The target was a peptidase C14 caspase domain-containing protein from an unclassified Chloroflexota organism, possibly a single domain of it.

Target sequence: MVTEKRFALFIATSEYKGSKFKSLPSSVNDVERLGRVLKDPNIDGFMSVKTVANRPTNTVCKAISQFIEDKKQSDVLLVYYSGHGVLDSDGSLCLPLRDTEKRYLSATALEAEFITREMDKKDWDVWC

Starting binder, a 112-residue nanobody (VHH): EVQLVESGGGLVQAGGSLRLSCVASGITVSDHSLAWYRQPPGNERDWVATIYDDGTYYADSVKGRFTVSRDNAKNTLYLQMNSLEPEDTATYYCWDENNFIWGQGTLVTVSS

Predicted starting complex, target first:
């Protein structure tokens, strides 16, 4: 009997290009601690936990799409983000990444809705 | 059992160069995202550099002075540090992003 498989993608940014966003050294510690818990078979037993840290927005968006694309609907997926969160002028949550330009937030940050839309294509449980 | 062992740290004068090594076991360095972090005395660990399949990435404070690379035959990650400054003084750690494993660290002291 094949049991459900659990997979996680962690997105962390501790260093931001320029000075517009304050560095968050703790974001790497957050994903380290959570990752160890999720991989412990006595607690959660995730099959894999992948991290993308201090990467540009386009790379992270591709990683999210690839992460979802090769999974089955019976799989449990977790996408976890550690970093700054900023609301745009429309009240939408944006997740600044290494190369996000504060002046062009919606064009250069990861939008939380992107994660939701990618997850909805496969009708999964949605996580942030 | 994944293990990372750093070496190459030491005392060096400002303006000098040093190459750090991180020998991996239990993983293949070409298959993993590997990074260097450093912890200055009394401070948190700061990101220094990361090597991915698609390239290398550096913190602004070290860009142009430090180069991360790997030797797949020796299963080793390197950090070439040039134009060292006293502010580079720290314990340097190798980190495997995929397994959340740190090495034990190697101390670099840059004297003026």
């Amino acid at each position: 009997m094949v049991t459900e498989k659990r997979f996680a993608l962690f997105i962390a940014t501790s260093e931001y290009k320029g000075s517009k966003f304050k560095s968050l050294p703790s974001s790497v510690n957050d994903v380290e601690r959570l990752g160890r818990v999720l991989k412990d078979p006595n607690i959660d037993g995730f099959m894999s936990v992948k991290t993308v840290a201090n990467r540009p927005t386009n790379t992270v968006c591709k990683a999210i799409s690839q992460f979802i694309e090769d999974k089955k609907q019976s799989d449990v997926l977790l996408v976890y983000y550690s970093g700054h969160g900023v609301l745009d002028s429309d009240g939408s949550l944006c997740l600044p990444l290494r190369d996000t330009e504060k002046r062009y937030l919606s064009a250069t940050a990861l939008e939380a809705e992107f994660i939701t839309r990618e997850m909805d294509k496969k009708d999964w449980d949605v996580w942030c | 059992e994944v293990q990372l062992v750093e070496s190459g740290g030491g005392l060096v004068q400002a303006g000098g160069s040093l190459r750090l090594s991180c020998v991996a076991s239990g993983i293949t360095v070409s298959d993993h995202s590997l990074a260097w972090y450093r912890q200055p005395p009394g401070n948190e660990r700061d990101w220094v550099a990361t090597i991915y399949d698609d390239g290398t990435y550096y913190a602004d404070s070290v860009k142009g002075r430090f180069t991360v690379s790997r030797d797949n035959a020796k299963n080793t990650l390197y950090l070439q540090m040039n134009s060292l400054e006293p502010e580079d003084t720290a314990t340097y750690y190798c980190w495997d992003e995929n397994n959340f494993i740190w090495g034990q660290g190697t101390l670099v002291t840059v004297s003026s």

The site on the target took in helical residues between P25 and K39, strand residues F10, V49, K50, T51 and A53, and loop residues S14, E15, N54, R55 and R98. Numbering ran sequentially along each chain, not by an antibody scheme. All structures and binding effects here came from computation, not measurement. The starting nanobody, which could not be placed on the target with confidence, served as the first working design.

## Mutant 1: Y57D and Y58D

With Y57D and Y58D engineered into CDR2, the target was predicted to find the binder an essentially unchanged partner. Two adjacent aromatic side chains became acids, but neither version had a reliable pose, so there were no contacts to compare. The mutations were not kept.

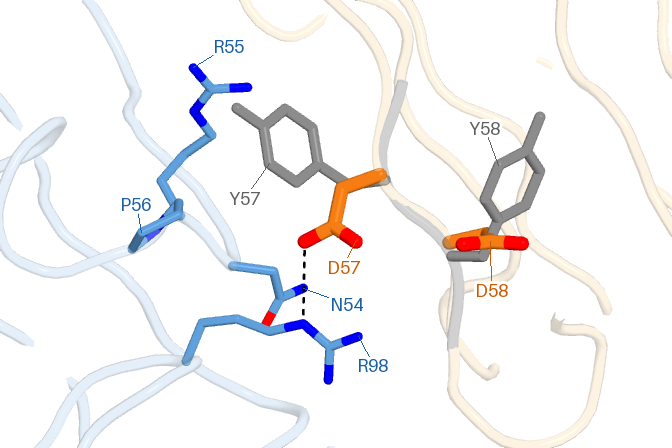
Y57D and Y58D near target N54, R55, P56 and R98, with old side chains in gray, new ones in orange and target residues in blue. Only one of the repeated predictions is pictured each time, with dashes for its possible hydrogen bonds; a bond that most other predictions lack is treated as absent in the text.

## Mutant 2: Y58D and A59V

As a result of Y58D and A59V in CDR2, predicted affinity increased. A defined pose emerged, in which the backbone of binder D58 hydrogen-bonded to target R98 and binder V59 rested against target E15. An acid may have suited the nearby arginine, and valine offered more packing surface than alanine, but neither mutation was tested alone. This became the working design.

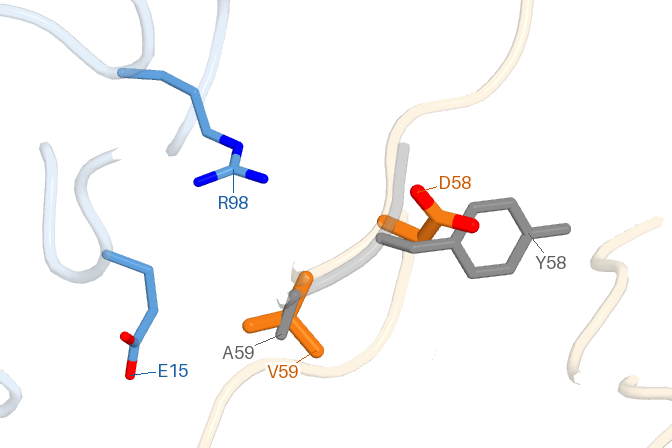
Y58D and A59V with target E15 and R98.

## Mutant 3: Y57I

The CDR2 mutant Y57I was classified as strongly affinity-reducing in the prediction. Binder Y57 had lain against target P56, and with isoleucine the pose became uncertain. A flat aromatic ring often stacks well on proline, a fit that the branched side chain probably could not reproduce. Y57 stayed.

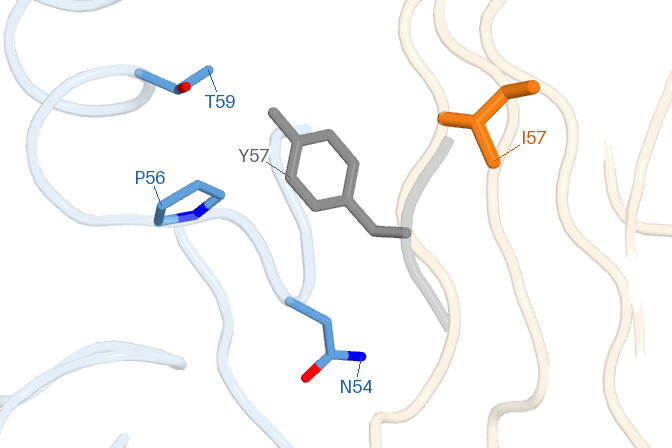
Y57I laid onto the earlier pose, with target N54, P56 and T59.

## Mutant 4: N98Y and F100W

Much weaker binding was computed for N98Y with F100W in CDR3. Binder N98 had made a backbone hydrogen bond to target K39, while F100 had nestled among target F10, E32, G35, K39 and V49. The mutant had no dependable pose and was dropped. Either larger ring might have crowded this region between helix and strand.

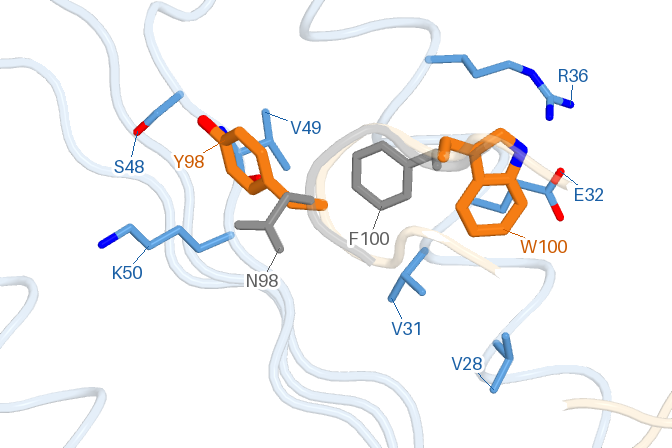
N98Y and F100W superimposed on the earlier pose, with target V31, E32, R36, V49 and K50.

## Mutant 5: D54G and N98S

Put simply, D54G in CDR2 and N98S in CDR3 were predicted to leave the binder sticking about as before. Binder position 54 had no persistent contact either way, and S98 kept the backbone hydrogen bond to target K39, which needed no particular side chain.

Elsewhere, binder Y52 met target T59, binder E97 formed a salt bridge with target R55, and binder W95 shifted from target E32 to V28. These changes brought no net benefit, and the working design stood.

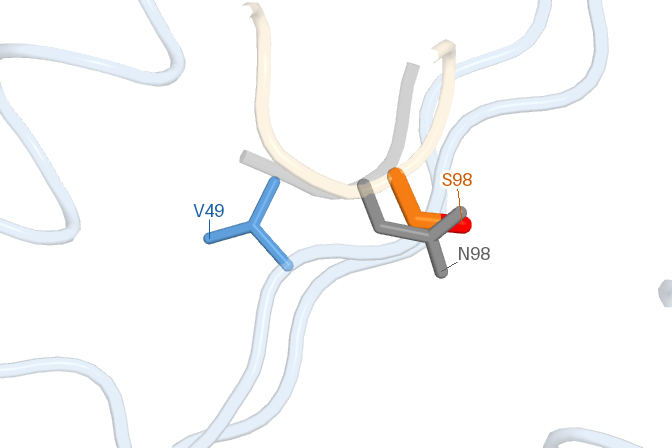
N98S beside target V49.

## Mutant 6: V59S

With V59S built into CDR2, the target was expected to find the binder much the same partner. Valine's packing against target E15 gave way to a hydrogen bond from serine, and binder F100 also reached target V31. The polar contact apparently made up for the nonpolar one. V59 was retained.

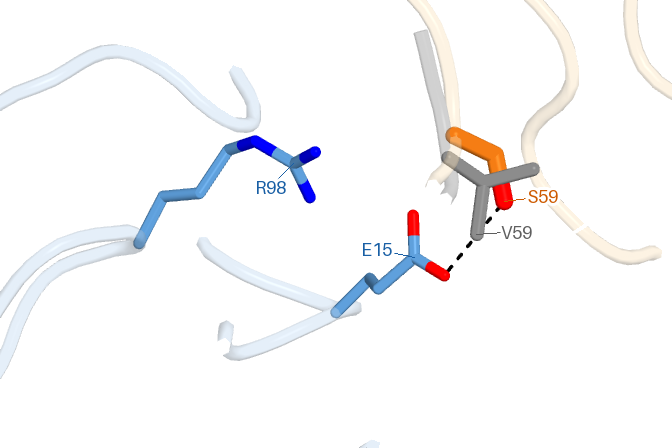
V59S with target E15 and R98.

## Mutant 7: F100N

As a result of F100N in CDR3, modelled affinity decreased sharply. The phenyl ring had occupied a largely nonpolar patch around target F10, G35 and V49, flanked by E32 and K39. Asparagine, smaller and polar, probably could not fill that space, and no trustworthy pose remained. The mutation was discarded.

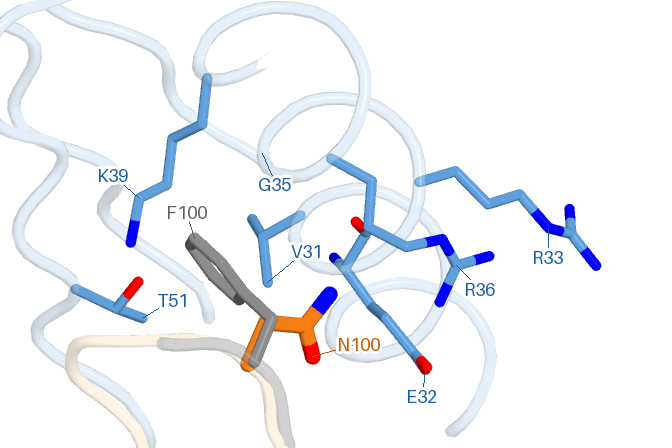
F100N laid onto the earlier pose, with target V31, E32, G35, R36 and K39.

## Mutant 8: D54T and W95H

The mutant carrying D54T in CDR2 and W95H in CDR3 received a predicted classification of strongly affinity-reducing. Binder D54 had lacked a steady partner, whereas W95 had pressed against target E32. Shrinking the indole was therefore the likelier reason the pose became uncertain, although the pair did not isolate it. Neither mutation was kept.

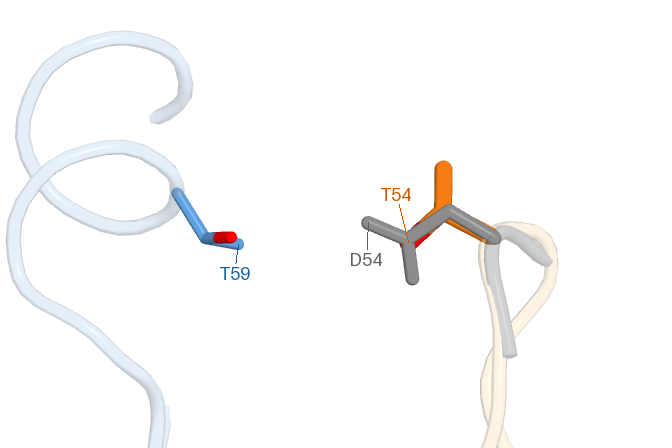
D54T superimposed on the earlier pose, near target T59.

## Mutant 9: F100S

The computation for F100S in CDR3 gave far weaker binding. Serine offered very little surface to replace the ring's contacts with the target helix and with target F10 and V49, and the binder could no longer be placed reliably. Together with F100N, this suggested that the position was a hydrophobic anchor. F100 stayed.

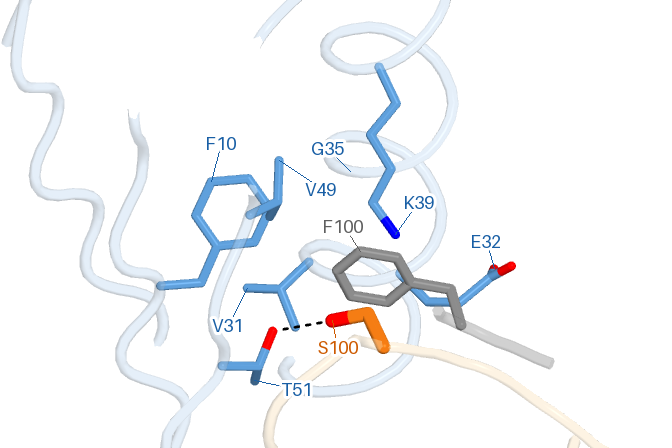
F100S among target F10, V31, E32, G35, K39 and V49.

## Mutant 10: S33P

Put simply, S33P in CDR1 made the binder stick more tightly in the prediction. Serine had only grazed target R55, and proline made no lasting contact, so the position's own contacts did not explain the gain.

The new interactions lay in CDR3: binder E97 packed against target T51 and hydrogen-bonded to it through the backbone, and binder N98 bonded to the backbone of T51. Proline restricts the main chain and may have helped position the neighbouring loop. This became the working design.

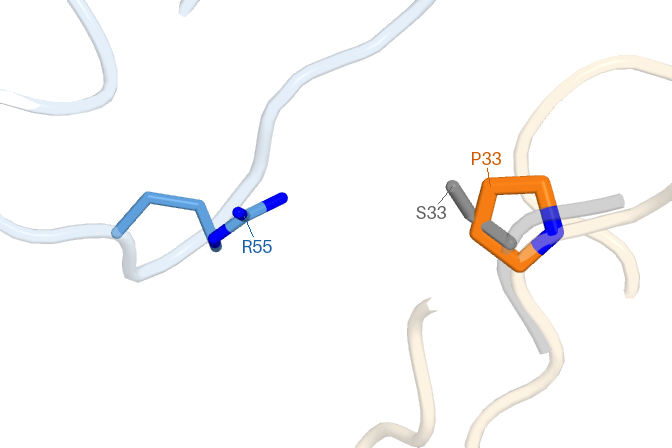
S33P near target R55.

## Mutant 11: N98H

With N98H engineered into CDR3, the target was predicted to find the binder a looser partner. Histidine preserved the backbone hydrogen bond to target K39 and leaned on target K50, but lost asparagine's bond to the backbone of target T51. The compact amide seemed better suited to this strand, and N98 was retained.

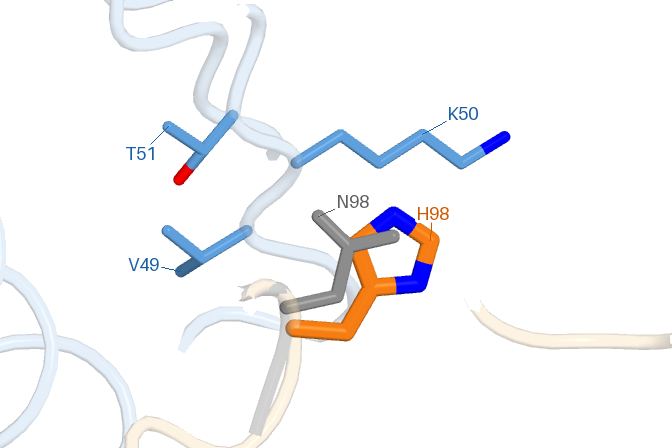
N98H alongside target V49, K50 and T51.

## Mutant 12: Y57F and N98I

As a result of Y57F in CDR2 and N98I in CDR3, predicted affinity fell steeply. Binder Y57 had rested on target R55 and P56, and binder N98 had hydrogen-bonded to target K39 and T51. No reliable pose survived. Isoleucine's inability to form a side-chain hydrogen bond was a plausible cause, but the missing tyrosine hydroxyl could also have mattered. Both mutations were dropped.

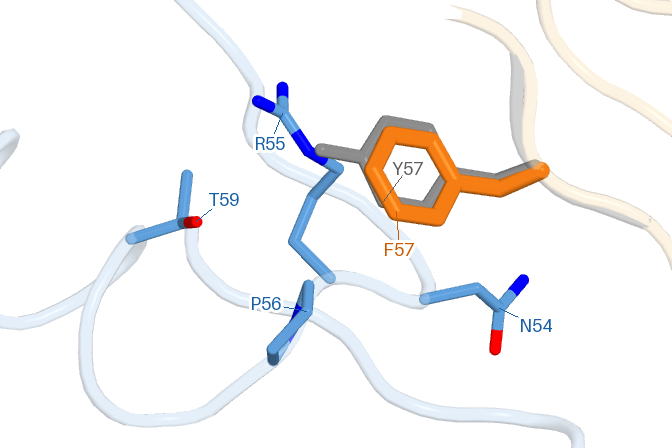
Y57F laid onto the earlier pose, with target N54, R55, P56 and T59.

## Mutant 13: Y57D and E97P

The mutant combining Y57D in CDR2 with E97P in CDR3 was classified by computation as affinity-enhancing. Binder position 57 traded packing on target R55 and P56 for a salt bridge with target R98. Binder P97 kept both the packing and the backbone hydrogen bond at target T51.

Binder F100 and W102 gained contact with target V31 and V28, respectively, and an unfavorable approach of binder D46 to target E15 disappeared. In exchange, binder N98 lost its bond to target K39, and F100 its contact with target E32. Better charge matching and a stiffer CDR3 could each have helped. Both mutations entered the working design.

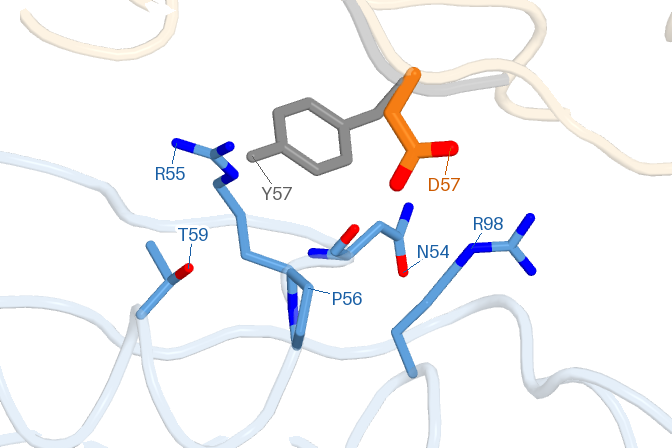
Y57D with target N54, R55, P56 and R98.

## Mutant 14: D57Q and N99D

Much weaker binding was computed for D57Q in CDR2 with N99D in CDR3. Neutral Q57 gave up the salt bridge to target R98 and only brushed target N54, R55 and P56. At binder position 99, a hydrogen bond to target K39 became a salt bridge. The lost bridge may have been worth more than the new one, though N99D could have carried its own cost. The working design was unchanged.

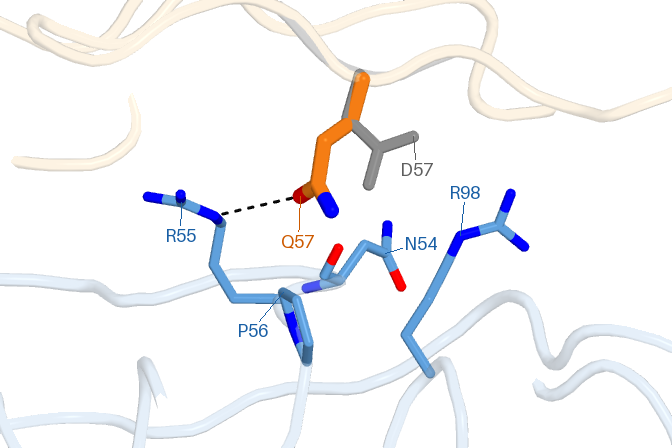
D57Q near target N54, R55, P56 and R98.

## Mutant 15: P97D

Put simply, P97D in CDR3 was predicted to make the binder stick far less tightly. The contacts with target T51 persisted, and binder F100 regained target E32. However, binder E44 and W95 came away from target P25 and V28, respectively, and binder D60 lost a salt bridge to target R98. A short, charged side chain may have been costly to pack here and shifted the wider interface. The mutation was not kept.

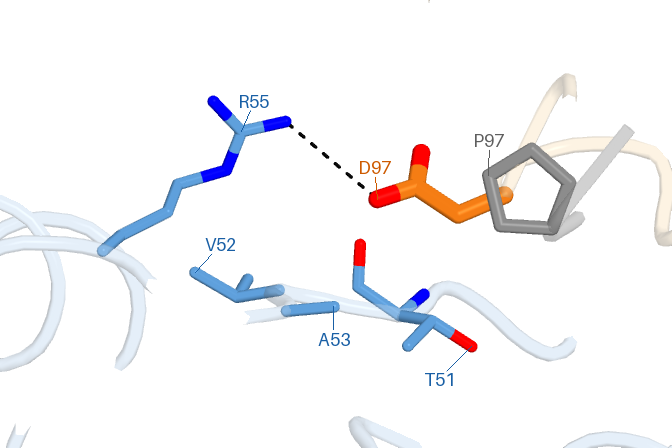
P97D with target T51, V52, A53 and R55.

## Mutant 16: D54Q and W95K

With D54Q built into CDR2 and W95K into CDR3, the target was expected to find the binder a much looser partner. By this stage binder D54 formed a salt bridge with target R55, and binder W95 covered target V28 and E32. The mutant removed both the acid and the broad aromatic surface, and either loss could have explained its uncertain pose. It was set aside.

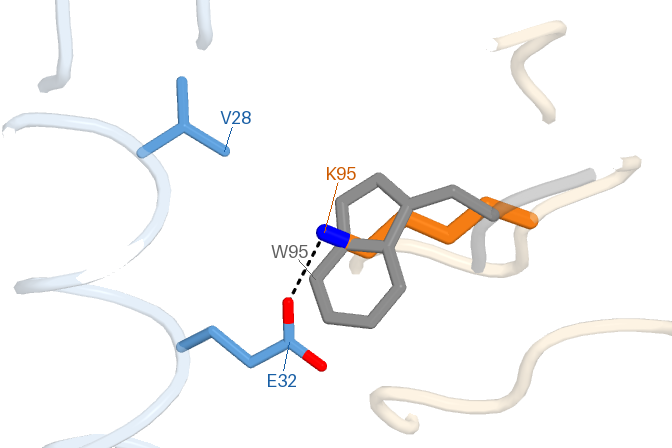
W95K beside target V28 and E32.

## Mutant 17: P97Y

As a result of P97Y in CDR3, computed affinity increased. Tyrosine held the backbone hydrogen bond and packing at target T51 and extended onto A53, suggesting that this strand rewarded a broader side chain. Binder Y52 also gained a hydrogen bond to the backbone of target N54, and binder F100 touched target E32 again.

The gain came even though target R98 lost its salt bridge with binder D60 and now lay near the like charge of binder K63. This became the working design.

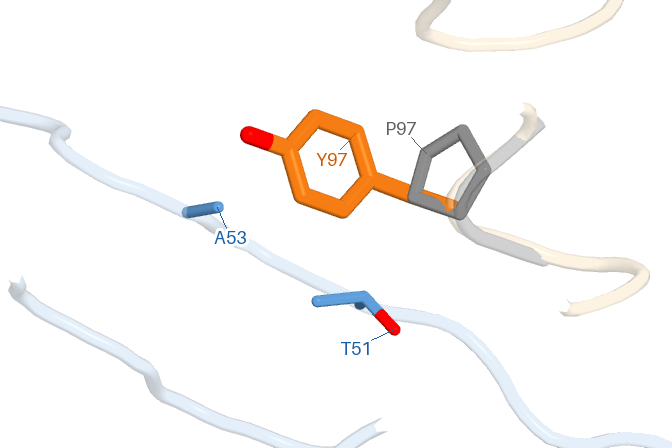
P97Y with target T51 and A53.

## Mutant 18: D54P and I101Y

For the mutant with D54P in CDR2 and I101Y in CDR3, the predicted classification was strongly affinity-reducing. Proline removed the salt bridge to target R55, and tyrosine lost isoleucine's glancing contact with target R36. Neither new residue engaged the target steadily. The missing charge pair or a strained CDR2 seemed plausible causes, but I101Y could not be excluded. Neither mutation was kept.

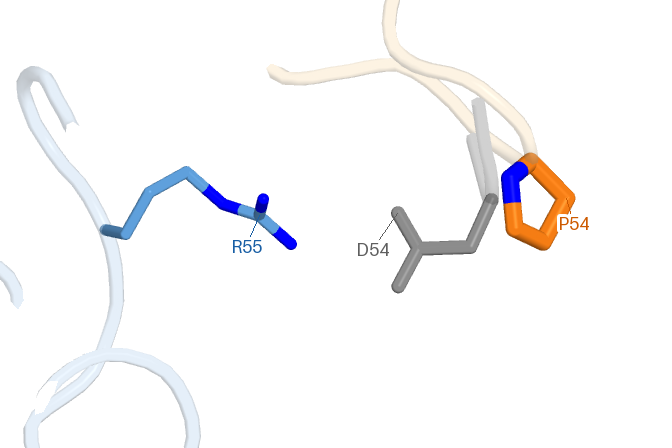
D54P near target R55.

## The resulting design

The best design overall was mutant 17, which carried S33P, Y57D, Y58D, A59V and E97Y relative to the start. It was predicted to bind far better than the starting nanobody, with a confidently modelled interface.

Final sequence: EVQLVESGGGLVQAGGSLRLSCVASGITVSDHPLAWYRQPPGNERDWVATIYDDGTDDVDSVKGRFTVSRDNAKNTLYLQMNSLEPEDTATYYCWDYNNFIWGQGTLVTVSS

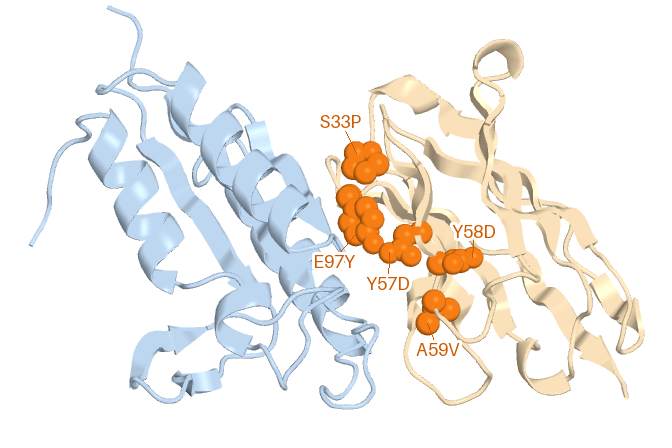
The whole final complex, with the target in pale blue, the binder in pale orange and side chains that differ from the start as orange spheres.

## What the predictions favored

Against the target's helical face, the predictions favored aromatic side chains. Binder F100 sat among target F10, V31, E32, G35, K39 and V49, while binder W95 and framework residues Y37 and W102 gathered on target V28. Along the strand, they favored tyrosine at binder position 97 to cover target T51 and A53, and asparagine at 98 to bond with the T51 backbone. Proline at binder position 33 appeared to help indirectly.

Facing the target's arginine-bearing loops, the favored CDR2 was acidic. Binder D54 paired with target R55, and binder D57 with target R98, which also bonded to the backbone of binder D58. Binder W47 and Y52 added packing on these loops, and position 59 accepted valine or serine beside target E15.

The clearest changes to avoid in the binder were small polar residues at 100, aspartate at 97, histidine at 98 and isoleucine at 57. Enlarging F100, replacing W95 and removing the acids at 54 or 57 once they had formed salt bridges were also disfavored, although that evidence came only from paired mutations.